Student: The target is a bacterial DUF4326 domain-containing protein.

Target sequence: MCKVLNARQVGKHASATRVYIGRPSKWGNPFVIGRDGSRAEVVAKYRAWIVTQPALMNALEELRGRDLVCWCAPLACHGDVLIDLANRR

Starting minibinder: SKRKKKAKKFIKILKRYLKNKNKKKLYDLLYYLEDDIKDFIFEAKQEAQQQGQQQQQQQLEQEMNQLEQYMEQGDSENQLKLMLKIVKRILKQ

Tutor: All the structures and effects we discuss are model predictions, untested by experiment.

Student: The binder's M71, in helix 3, packs against target I33. What does M71->I do?

Tutor: It is predicted to boost binding, so this variant becomes the reference. I71 only grazes target I33, while binder Y27 takes over contact with target V32 from binder Y31. These contacts don't clearly explain the gain.

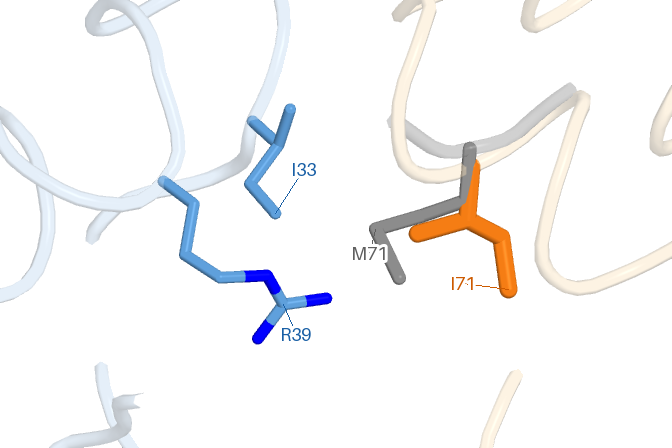
M71->I near target I33 and R39, with the old side chain gray, the new one orange and target residues blue. Only one of the repeated predictions is pictured each time, with dashes for its possible hydrogen bonds; the text goes by what most predictions agree on, which may be fewer bonds.

Student: What about E34->L with E68->V? E34, in helix 2, brushes target R23, and E68, in helix 3, brushes target R8 and W71.

Tutor: Expect a much weaker binder. L34 has no lasting contact, and V68 just grazes target R8. Binder Y31 gains hydrogen bonds, but Y27 leaves target V32 and G34, and binder D28 loses its salt bridge to target R35. Removing two acids near arginines may be costly, though their effects can't be separated.

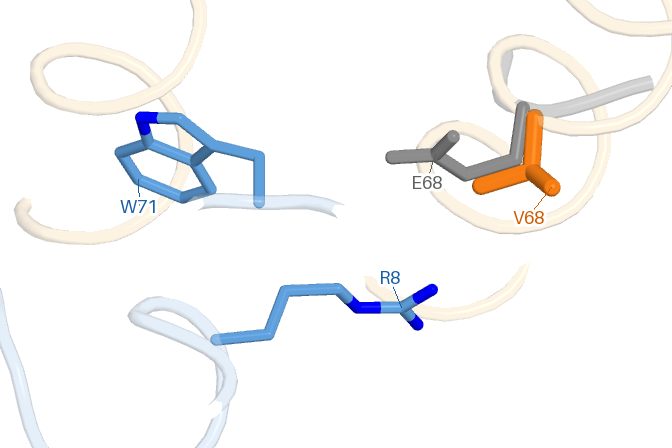
E68->V with target R8 and W71.

Student: And E34->W with E72->H? E34 grazes target R23, while E72, in helix 3, packs and forms a salt bridge with target R39.

Tutor: This pair is predicted to diminish binding sharply, and no reliable bound arrangement emerges. Mostly neutral histidine would replace the salt bridge poorly, but the bulky tryptophan could also be responsible.

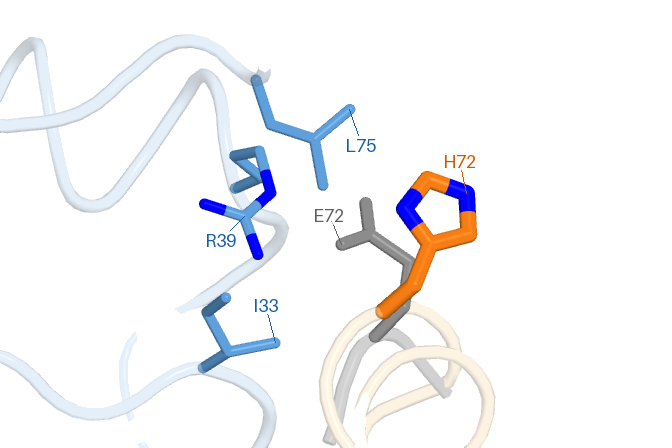
E72->H overlaid on the reference pose, with target I33, R39 and L75.

Student: In helix 3, E61 and E72 form salt bridges with target R8 and R39, respectively. What of E61->D with E72->D?

Tutor: Predicted binding is essentially unchanged, so the reference stays. Both bridges survive, and D61's backbone hydrogen-bonds to target R8, though D72 loses the packing against target R39. Charge seems to matter more than length here.

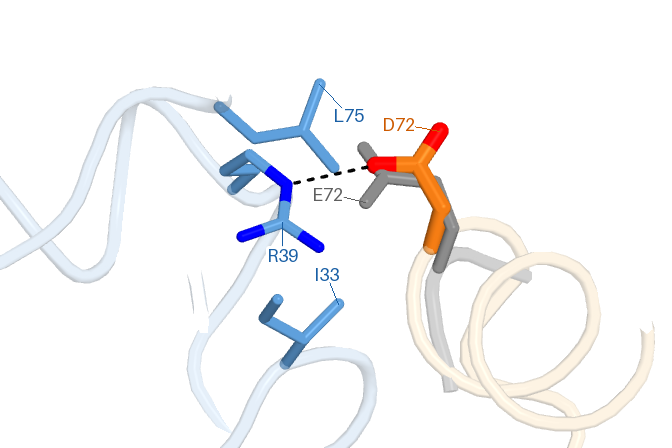
E72->D with target I33, R39 and L75.

Student: K9, in the binder's helix 1, has no lasting target contact. What happens with K9->M?

Tutor: The variant is expected to bind about as well, and isn't kept. M9 also stays clear of the target, and binder Y27 loses its contact with target G34 at no evident cost.

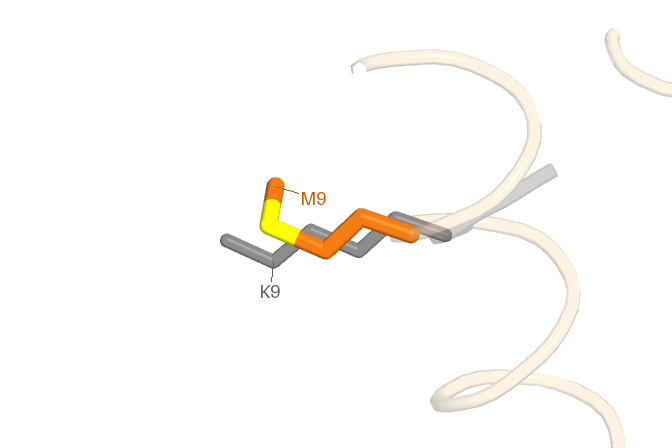
K9->M, with no target residue close enough to draw.

Student: D35, in helix 2, hydrogen-bonds to target Y20 and the backbone of R23, and packs against target R23 and W71. E68 grazes target R8 and W71. How does D35->R with E68->M fare?

Tutor: It is predicted to diminish binding greatly, leaving the pose uncertain. Arginine would put a long, positive side chain beside target R23 where a small hydrogen-bond acceptor sat. That is a plausible cause, but E68->M may contribute.

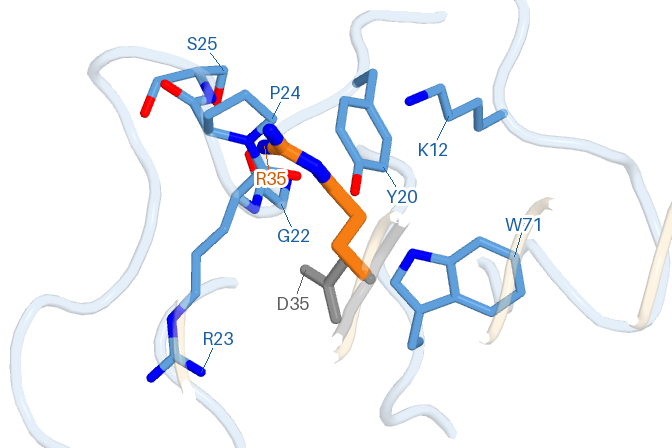
D35->R overlaid on the reference pose, with target residues including Y20, R23 and W71.

Student: What about L26->Y? L26 is in helix 2 and makes no persistent target contact.

Tutor: This is expected to be a stronger binder, and becomes the reference. Y26 makes no lasting contact either, but binder Y31 now packs against target V32, and I71 against target I33. Binder K45 also approaches the like-charged target R8. Any benefit is probably indirect, perhaps through how the helices settle.

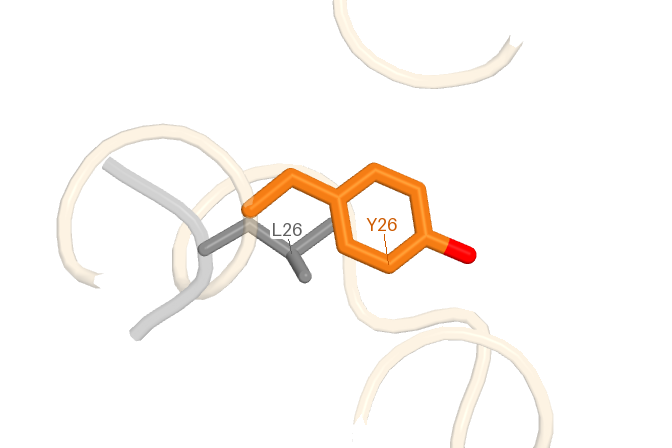
L26->Y, with no target residue close enough to draw.

Student: N20, in helix 1, lacks steady target contacts, while Y27, in helix 2, lies against target V32, G34 and R35. What do N20->K and Y27->F do?

Tutor: Together they are predicted to boost binding, and both enter the reference. K20 stays off the target, and F27 keeps the same partners. Dropping the hydroxyl may suit this partly nonpolar patch, but neither substitution can be credited alone.

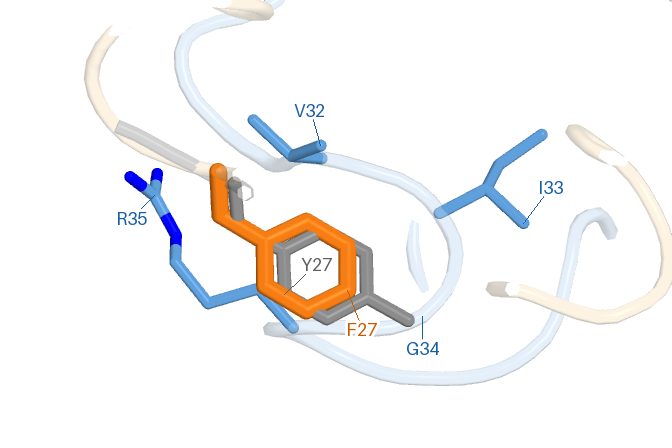
Y27->F with target V32, I33, G34 and R35.

Student: Now E34->R with N65->D? E34 has no steady partner in this reference, and N65, in helix 3, hydrogen-bonds to target R8.

Tutor: A stronger binder is expected, so the reference takes both. D65 forms a salt bridge with target R8, and binder K45 hydrogen-bonds to that arginine's backbone, while binder D28 loses its bridge to target R35. R34 finds no lasting partner. The new charge pair is the likelier explanation, though it isn't isolated.

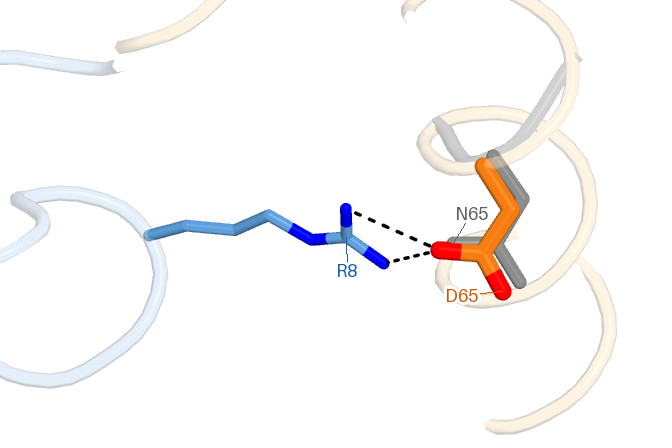
N65->D with target R8.

Student: The binder's I71 packs against target I33. What about I71->F?

Tutor: Predicted binding is much diminished. F71 still meets target I33 and binder D28 regains its salt bridge, but binder K45 loses its hydrogen bond to target R8. Since isoleucine also outperforms methionine, I infer that a compact, branched side chain fits best.

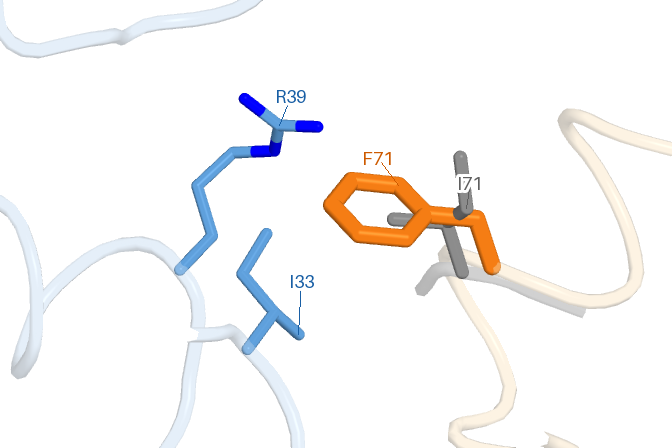
I71->F with target I33 and R39.

Student: Neither K9 nor V87, in helix 4, steadily touches the target. What does K9->M with V87->A give?

Tutor: An expected weaker binder, so we leave it. Neither new residue engages the target. Binder F42 gains contact with target W71, and K45 loses its bond to target R8. K9->M alone was neutral in an earlier reference, which points to V87->A, perhaps through looser packing within the binder.

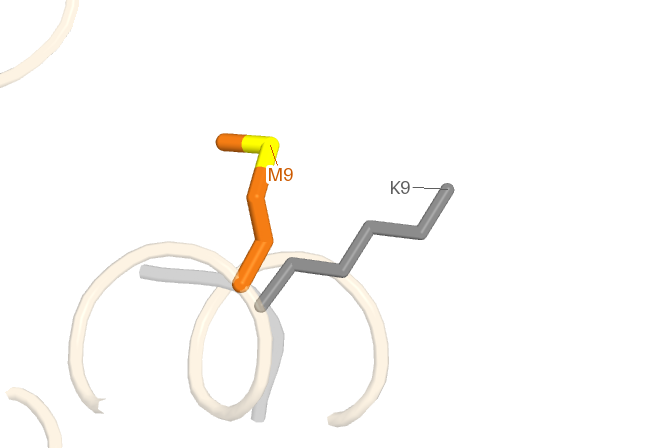
K9->M, with no target residue close enough to draw.

Student: F27 rests on target V32, G34 and R35. How about F27->H?

Tutor: That is predicted to diminish binding substantially. H27 keeps target G34 and R35 but loses V32, and binder I71 loses target I33. A smaller, more polar ring probably covers this loop less well than phenylalanine or tyrosine.

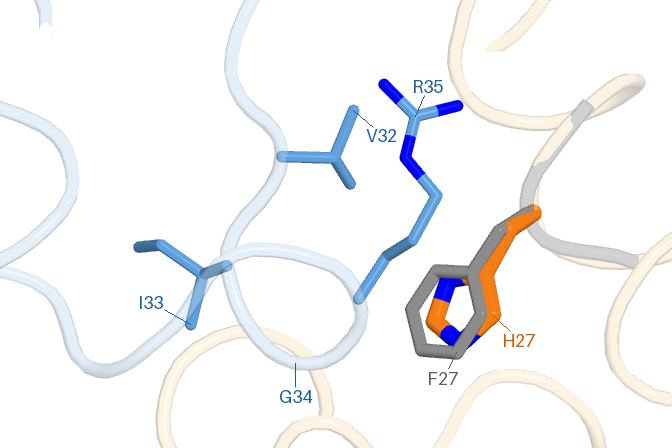
F27->H with target V32, I33, G34 and R35.

Student: And F27->M with E72->Q? F27 covers that same loop, and E72 pairs with target R39.

Tutor: The variant is expected to be a far weaker binder, with no dependable placement on the target. It gives up both an aromatic ring and a negative charge, and either loss could matter.

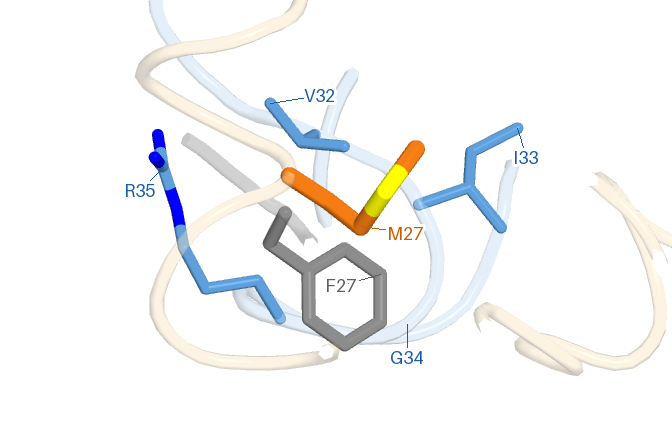
F27->M overlaid on the reference pose, with target V32, I33, G34 and R35.

Student: D35 bonds to the backbone of target R23 and packs against target R23 and W71, while E72 bridges to target R39. What about D35->F with E72->W?

Tutor: These substitutions are predicted to diminish binding severely, and the complex is too uncertain to read contacts from. Aromatic rings can stack on arginines, but these would add bulk and forfeit D35's hydrogen bond and E72's salt bridge. Their shares of the loss are unknown.

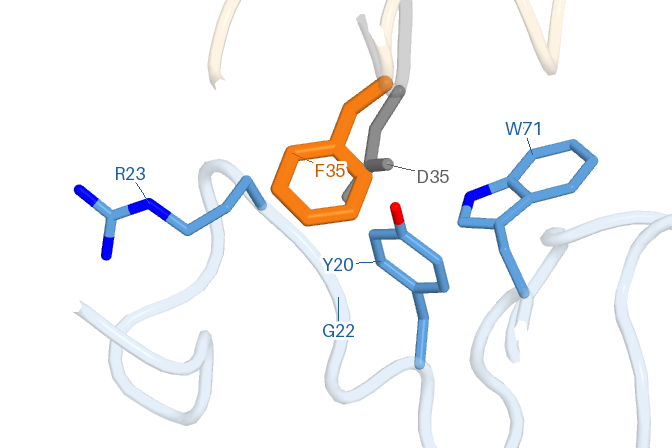
D35->F overlaid on the reference pose, with target Y20, G22, R23 and W71.

Student: M64, in helix 3, packs against target R8, and E72 pairs with target R39. What of M64->L with E72->K?

Tutor: Again a much weaker binder is expected, without a trustworthy pose. Lysine would likely repel target R39. Every variant removing the acid at 72 fares badly, while aspartate is tolerated, but each carries a second substitution, so M64->L can't be judged separately.

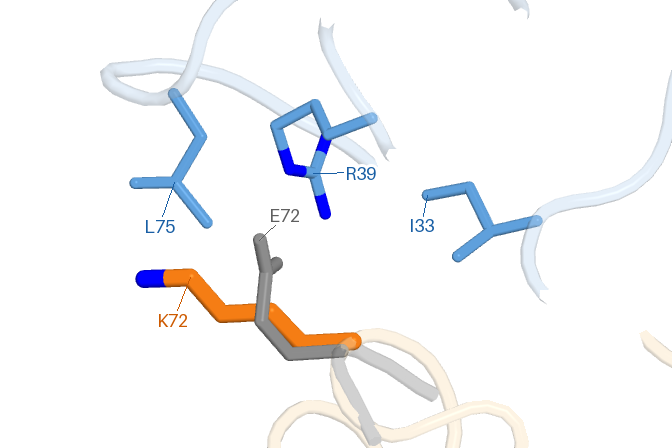
E72->K overlaid on the reference pose, with target I33, R39 and L75.

Student: F42, in helix 2, lies against target R8 and G11. What does F42->H do?

Tutor: On its own it is predicted to diminish binding drastically, and no convincing pose remains. Phenylalanine's broad nonpolar face probably fits against the arginine's side chain and the glycine in a way polar histidine cannot.

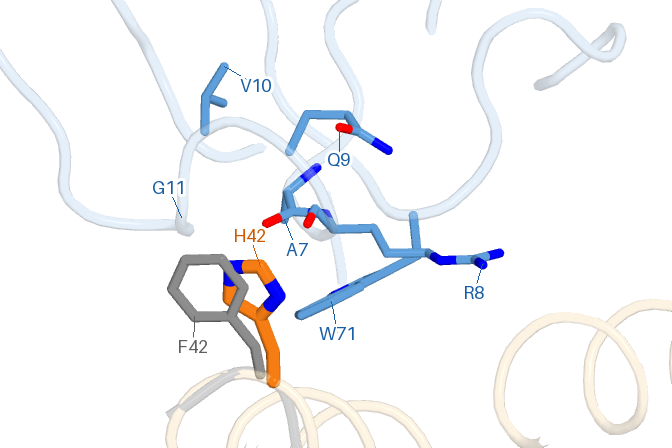
F42->H overlaid on the reference pose, with target residues including R8, G11 and W71.

Student: Which design is best overall?

Tutor: The one carrying N20->K, L26->Y, Y27->F, E34->R, N65->D and M71->I. It is expected to be a much stronger binder than the start, with a confidently modelled interface.

Its sequence: SKRKKKAKKFIKILKRYLKKKNKKKYFDLLYYLRDDIKDFIFEAKQEAQQQGQQQQQQQLEQEMDQLEQYIEQGDSENQLKLMLKIVKRILKQ

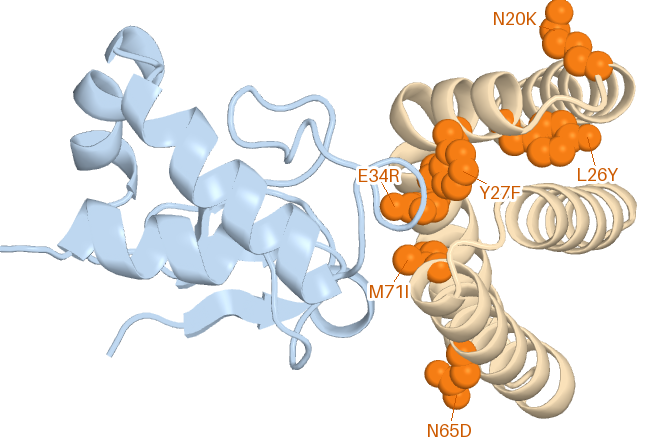
The final complex, with the target pale blue, the binder pale orange and the side chains that differ from the start as orange spheres.

Student: So what does this target want from a binder?

Tutor: The predictions favor an interface carried by helices 2 and 3, combining nonpolar packing with acids facing the target's arginines. The clearest preferences, from single substitutions, are phenylalanine at binder 42 against target R8 and G11, phenylalanine over histidine at 27 against target V32, G34 and R35, and isoleucine at 71 against target I33. Tyrosine at 26 seems to help indirectly.

Paired substitutions suggest acids at binder 61 and 65 for target R8, an acid at 72 for target R39, and aspartate at 35 beside target R23. The binder's Y31, K38, D39, K45 and M64 complete the modelled interface, though none is varied alone.

The predictions argue against histidine at 27 or 42 and phenylalanine at 71, and more tentatively against bulky residues at 35, losing the negative charge at 72, or shrinking V87.